How can a protein grip a surface that mixes charge, hydrogen-bonding groups and small greasy patches? The site here, on a LytTR family transcriptional regulator DNA-binding domain-containing protein from Bacillota, has acidic and small polar residues along its strands, with an arginine and a tyrosine in a helix. A binder must cover the nonpolar parts while replacing the water that the polar groups give up. Ours is a nanobody, and each new design is compared with the best so far, the reference. All structures and binding effects are computed rather than measured, and may be mistaken.

Target sequence: MVSFPFVGGERSLDPESIIYVQTEGHRNVFFVIEGQEEMQFRIYQRLDEIERVLLPYGFIRCHRSCLVNMRYVTEVSNYLMTISTGEVFTIPRSRYQMVKKLFREYTK

Starting nanobody sequence: QVQLVESGGGLVQAGGSLRLSCAASGFTNPIEIMAWYRQAPGKEREWVAAIIVSVNSAKYADSVKGRFTISRDNAKNTVYLQMNSLKPEDTAVYYCYVLSGRKYWGQGTQVTVSA

In silico complex, binder last:
Amino acid sequence: MVSFPFVGGERSLDPESIIYVQTEGHRNVFFVIEGQEEMQFRIYQRLDEIERVLLPYGFIRCHRSCLVNMRYVTEVSNYLMTISTGEVFTIPRSRYQMVKKLFREYTK
Amino acid sequence: QVQLVESGGGLVQAGGSLRLSCAASGFTNPIEIMAWYRQAPGKEREWVAAIIVSVNSAKYADSVKGRFTISRDNAKNTVYLQMNSLKPEDTAVYYCYVLSGRKYWGQGTQVTVSA
């Protein structure tokens, strides 16, 4: 379990339930499957700080504004990251080789 | 031992229909996501449709919305892809995917849509 100070109150989440975190304007949005619902939780905490908490649980910063749980990643190719729920994330050229390496190491 | 057994591929004329099946067996962890991907010659594998099992939520790629329907049989751990109004650009090898603690891929089944 990991805890975050979400808008509306502090909440603990199972890291496996968090699919990805994406910046929207001045906030970050957690996309979560919890119980029998797809849910979104919003937070003002910086993505760098969120990343430090989630990094041990197999999350990867594929973009400056996006943190993805590698548990759900199915493909990293052509500067794109595809996850099993259908979302596609662009990977900047400067990060691409590192992201490919980390994903390959995760799947070993 | 985990097995994914795909069936239902084949040759069909444009405008026709096919139903793909993937029977999942041997899983010791709950099945979380069941999905279909496809790969056409010379192209990257692309996501087609998925079911998030816990929420029973179906999701589709824009290119197949309104034509394809993903469904599952809870009793058999089988996922289906009903493909209607098939087009030549739907020609591909279709792969079953399951997330259940780990990621599992089927061997693929060929779908060929002739003009």

Numbering runs sequentially along each chain, without an antibody scheme, and every mutation is in the binder. At the start, its CDR1 and CDR3 loops meet the target's helix around R71 and Y72, CDR2 lies near the target's I33 and E38, and the framework covers the target's T74, E75 and S84 to G86.

What effect does G to W at position 101, in CDR3, have on affinity? Predicted affinity decreases. The glycine only grazes the target's R71, and the much larger tryptophan merely brushes R71 and E16. Elsewhere, the binder's W47 loses its hydrogen bond to the backbone of target S84, and its I52 and K59 lose contact with target E38 and T85, respectively. The ring seems to unsettle the fit while gaining little.

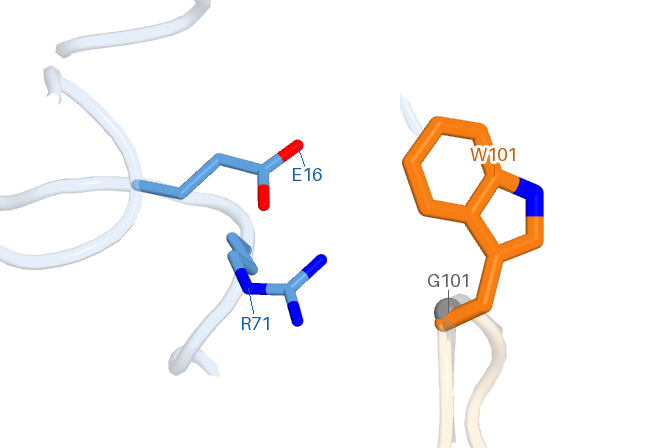
G to W at position 101 near target E16 and R71, with the old side chain in gray, the new one in orange and target residues in blue. Each close-up shows one of several predicted models, with close polar atoms joined by dashes; the text goes by what most predictions agree on, which may be fewer bonds.

What is your best estimate of whether I to Y at position 52 strengthens, weakens or preserves binding? It weakens it greatly, by this estimate. The CDR2 isoleucine rests against the target's I33, E38 and T85, whereas the tyrosine design cannot be placed reliably on the target. A rigid ring with a polar tip may be too much for this space.

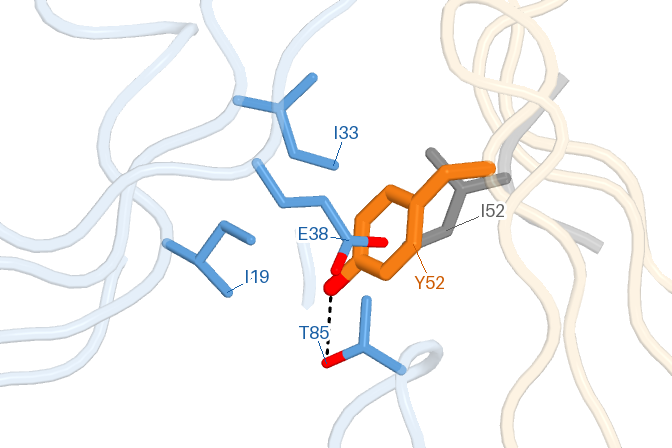
I to Y at position 52, with target I19, I33, E38 and T85.

Good or bad for binding: I to L at position 52? Good, the prediction says, and this design becomes the reference. Leucine meets the same target residues, I33, E38 and T85, so the contacts alone do not explain the gain. It keeps isoleucine's size and greasiness but branches farther from the backbone, which may let it settle more comfortably.

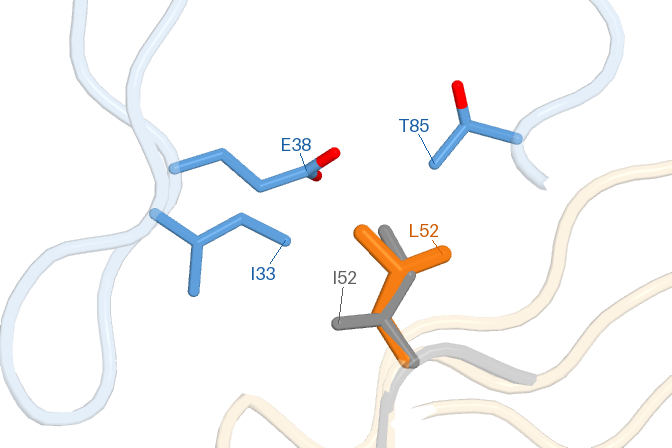
I to L at position 52, with target I33, E38 and T85.

How does affinity respond to S to K at position 54, also in CDR2? It falls in the model. Serine makes a hydrogen bond to the backbone of target G35, while lysine only skims G35 and Q36. A short hydroxyl can reach a nearby backbone group that a long, flexible chain probably overshoots.

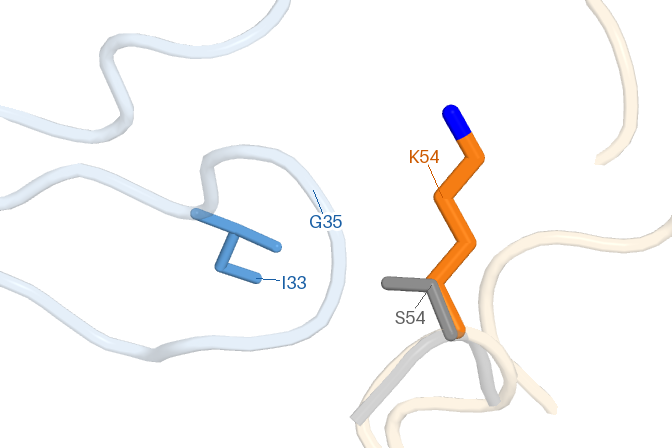
S to K at position 54, with target I33 and G35.

Would you expect E to Y at position 32 to strengthen, weaken or preserve binding? The estimate is much weaker binding. This CDR1 glutamate forms a salt bridge with the target's R71, and with tyrosine no dependable complex emerges. An aromatic ring can lie against arginine, but here it apparently cannot stand in for the negative charge.

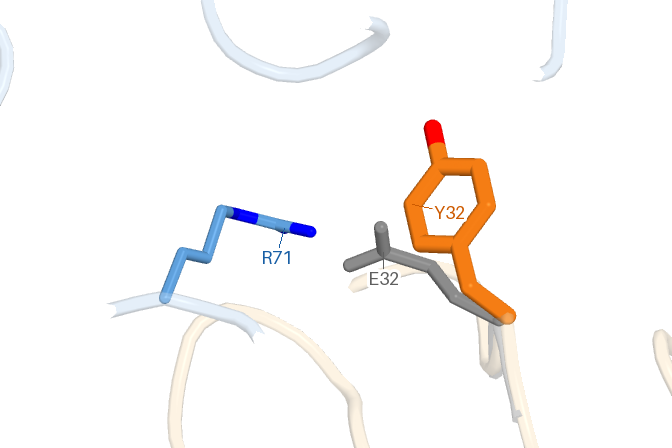
E to Y at position 32, overlaid on the earlier design's pose, with target R71.

Is L to V at position 99 good or bad for binding? Very bad, as predicted. The CDR3 leucine leans on the ring of target Y72, and the valine design finds no convincing position. Valine is also nonpolar, but being shorter it may fail to reach the ring.

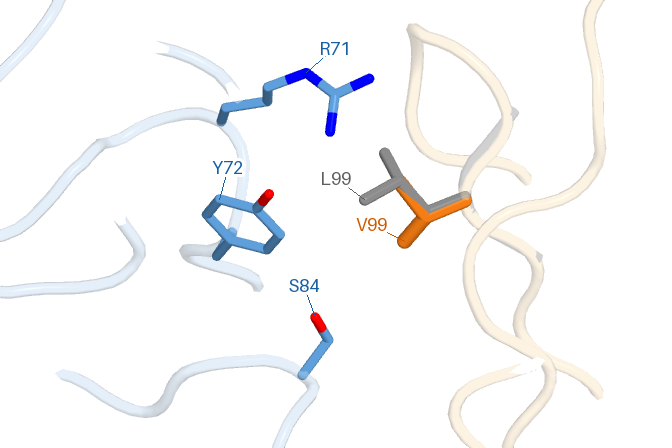
L to V at position 99, overlaid on the earlier design's pose, with target R71, Y72 and S84.

What does K to Y at position 103, in CDR3, do to affinity? Computed affinity decreases. Lysine hydrogen-bonds to the backbone of target M70 and V73 and lies along R71. Tyrosine gives these up and rests on target T107 instead. Trading backbone hydrogen bonds for that contact appears to be a poor exchange.

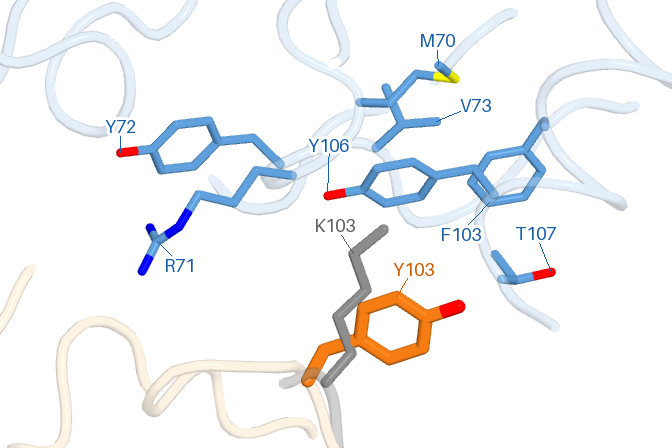
K to Y at position 103, with target residues including M70, R71, V73 and T107.

By your estimate, does Y to T at position 97 strengthen, weaken or preserve binding? It weakens predicted binding sharply. The tyrosine, at the base of CDR3, covers the target's T74 and S84, and with threonine the model cannot settle on a complex. Threonine keeps a hydroxyl, but presumably lacks the reach and broad face of the ring.

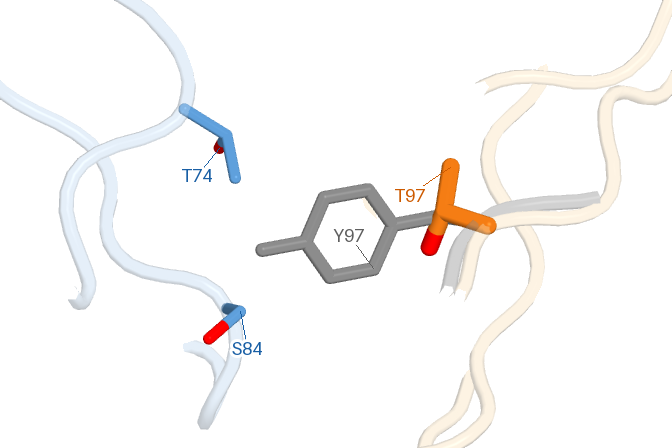
Y to T at position 97, overlaid on the earlier design's pose, with target T74 and S84.

Good or bad for binding: V to I at position 55, in CDR2? Very bad, in the prediction. Valine sits against target Q36 and E37, and isoleucine extends that contact to E38. The binder's K59 gains a salt bridge with target E87, but its R45 loses the one with target E75 and its S57 loses the hydrogen bond to E38. One extra carbon may shift the whole binder enough to cost more than it brings.

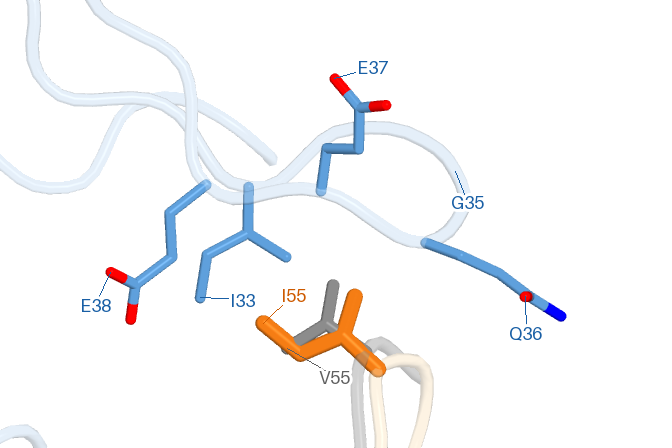
V to I at position 55, with target residues including Q36, E37 and E38.

What is the effect on affinity of S to E at position 54? Predicted affinity drops steeply. Where serine bonds to the backbone of target G35, the glutamate design has no trustworthy placement. Like lysine, glutamate is probably too long to copy that bond, and it also brings negative charge toward a stretch carrying the target's E34, E37 and E38, which could explain the larger loss.

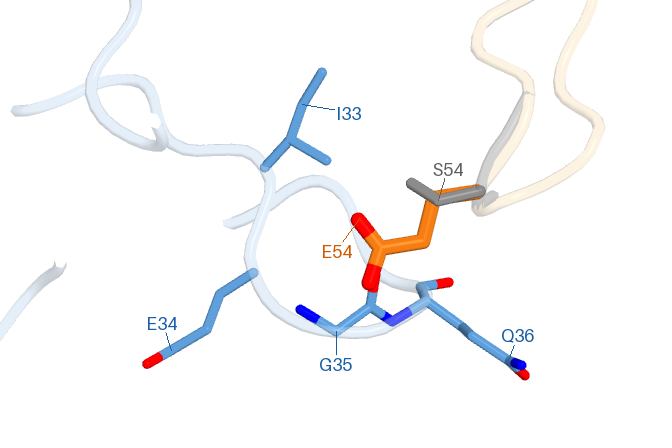
S to E at position 54, overlaid on the earlier design's pose, with target I33, E34, G35 and Q36.

Do V to A at position 55 and S to T at position 57 together strengthen, weaken or preserve binding? They weaken it greatly, by this estimate. Alanine keeps valine's contact with target E37 but loses Q36, and threonine only grazes target E38, to which serine makes a hydrogen bond. The binder's K59 again gains a salt bridge with target E87, without rescuing the design. Either mutation, or both, could be responsible.

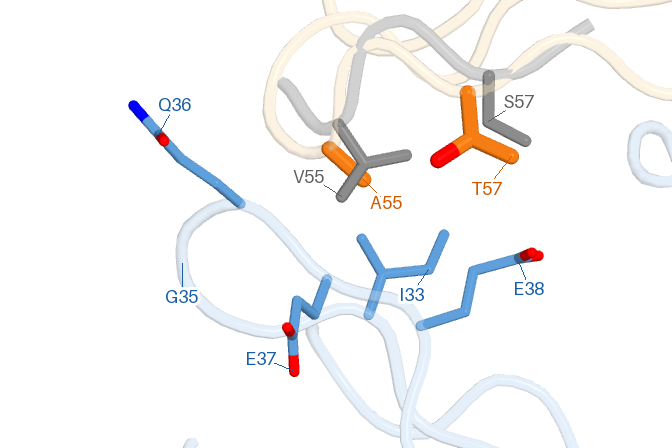
V to A at position 55 and S to T at position 57, with target residues including Q36, E37 and E38.

Is V to L at position 55 good or bad for binding? Very bad, according to the model. Valine's fit against target Q36 and E37 gives way to a complex too uncertain to read. Since isoleucine also fares poorly, this spot seems to have little tolerance for anything larger than valine.

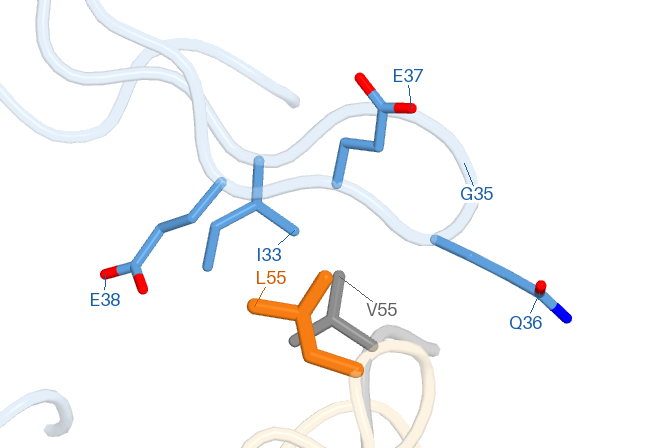
V to L at position 55, with target residues including Q36, E37 and E38.

How does affinity change with Y to G at position 97 plus L to F at position 99? It is predicted to fall a long way. Glycine removes the ring covering target T74 and S84, phenylalanine adds bulk where leucine meets target Y72, and no reliable arrangement results. Losing the tyrosine might be enough, given the threonine design, so phenylalanine cannot be judged separately.

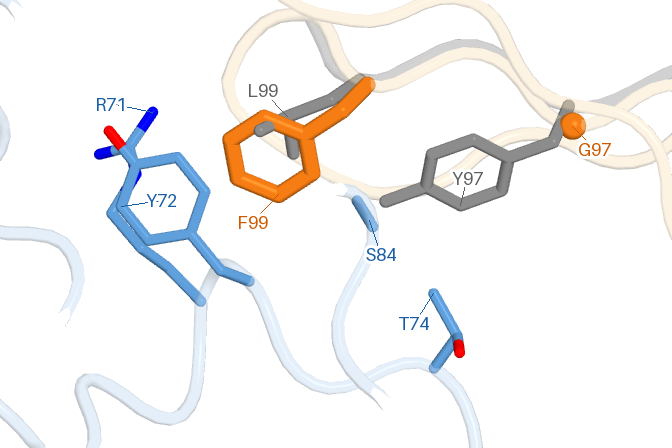
Y to G at position 97 and L to F at position 99, with target R71, Y72, T74 and S84.

What would you estimate for Y to A at position 97: stronger, weaker or unchanged binding? Far weaker, by this estimate, again without a credible complex. Alanine's methyl group would leave bare much of the target's T74 and S84 that tyrosine covers. Small replacements, polar or not, all point to a need for the large side chain.

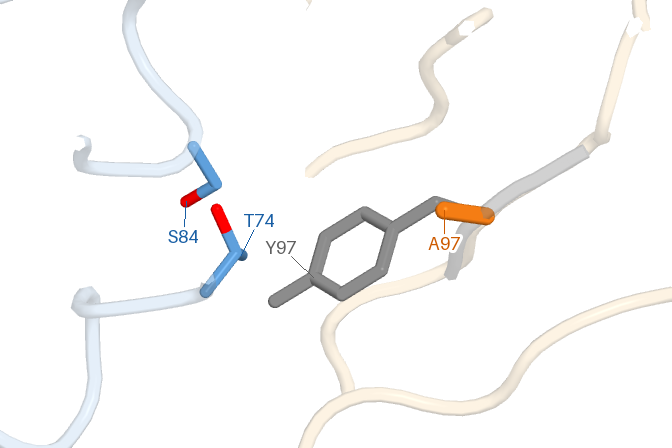
Y to A at position 97, overlaid on the earlier design's pose, with target T74 and S84.

Good or bad for binding: S to K at position 54 together with K to R at position 59? Good, as computed, and both mutations enter the reference. K54 again trades the backbone bond to target G35 for glancing contacts with G35 and Q36, and the binder's L52 loses touch with target E38. At position 59 in CDR2, however, lysine's salt bridge with E38 becomes arginine's with both E38 and E87, and arginine also lies against target T85 and hydrogen-bonds to its backbone. Because K54 alone is unfavorable, the gain most likely comes from arginine, whose broad charged tip can serve several partners at once.

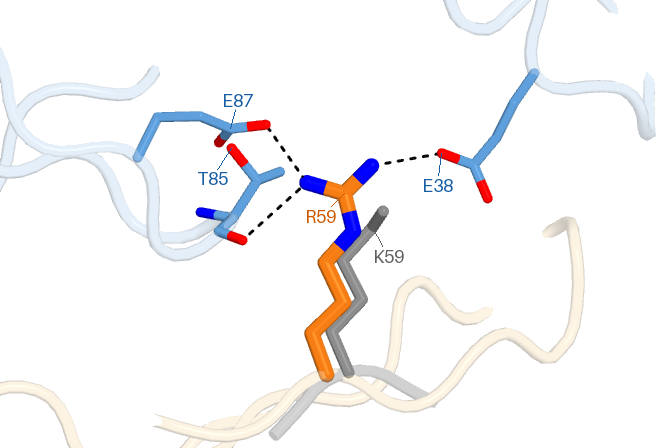
K to R at position 59, with target E38, T85 and E87.

What happens to affinity with R to T at position 59? Modelled affinity decreases greatly, and the binder's placement becomes uncertain. Short, neutral threonine cannot reproduce arginine's salt bridges to target E38 and E87, and is unlikely to reach the backbone of T85. This supports the idea that the acidic patch needs a long, positive partner.

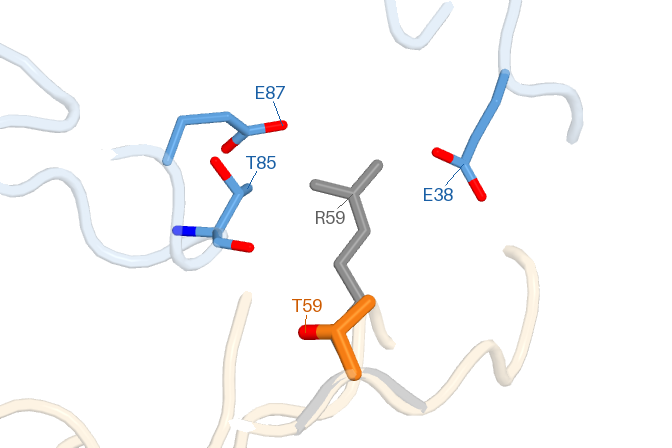
R to T at position 59, overlaid on the earlier design's pose, with target E38, T85 and E87.

Would K to Q at position 103 strengthen, weaken or preserve binding? It strengthens it, by this estimate, and the design becomes the reference. Lysine bonds to the backbone of target M70 and V73, while glutamine bonds to that of R71 and V73. The binder's Y97 also gains a hydrogen bond to target S84. Unlike tyrosine, glutamine retains a hold on the backbone, and it may also help by removing a positive charge beside R71.

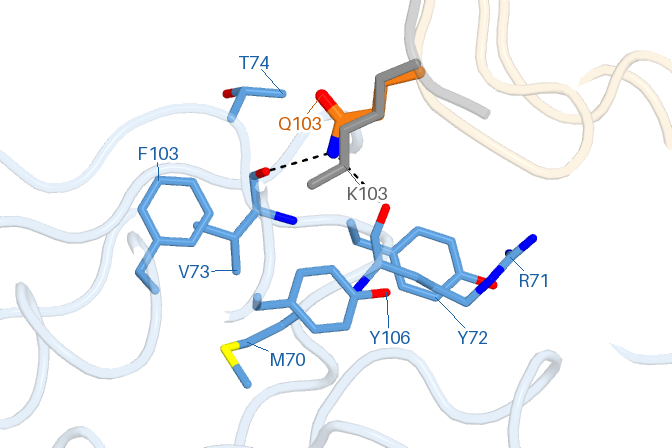
K to Q at position 103, with target residues including M70, R71 and V73.

That design is the best overall, with a confidently modelled interface and predicted binding far better than at the start. It carries I to L at position 52, S to K at position 54, K to R at position 59 and K to Q at position 103.

Final nanobody sequence: QVQLVESGGGLVQAGGSLRLSCAASGFTNPIEIMAWYRQAPGKEREWVAAILVKVNSARYADSVKGRFTISRDNAKNTVYLQMNSLKPEDTAVYYCYVLSGRQYWGQGTQVTVSA

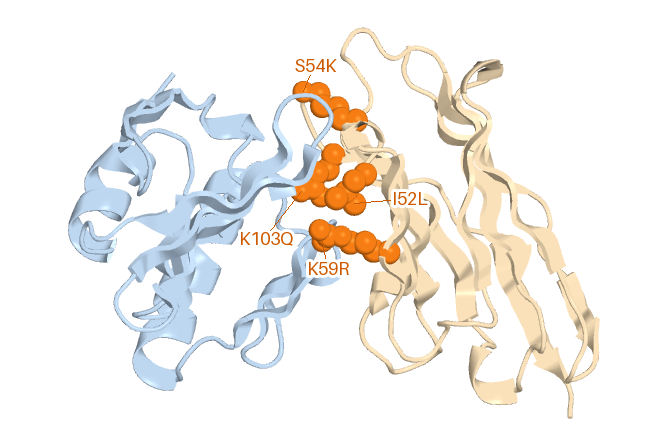
The final complex, with the target in pale blue, the binder in pale orange and side chains that differ from the start as orange spheres.

So what does this target want from a binder? The predictions favor matched charges, with binder E32 facing target R71 and binder R59 spanning target E38 and E87. They favor closely sized nonpolar side chains: leucine at 52 against target I33 and T85, valine at 55 along target Q36 to E38, and leucine at 99 on target Y72. Position 97 does best with tyrosine over target T74 and S84, and position 103 with a neutral amide that bonds to the target's backbone. The binder's I33, S57 and framework Y37, E44, R45, W47 and W105 complete the interface, though none is varied alone.

The predictions argue against bulky rings at 52, 101 and 103, shrinking 97 or 99, enlarging 55, and removing the charge at 32 or 59. At 54, avoid glutamate, and do not take the retained lysine for an improvement, since serine does better in the direct comparison. A new contact is expected to help only when the rest of the fit survives it.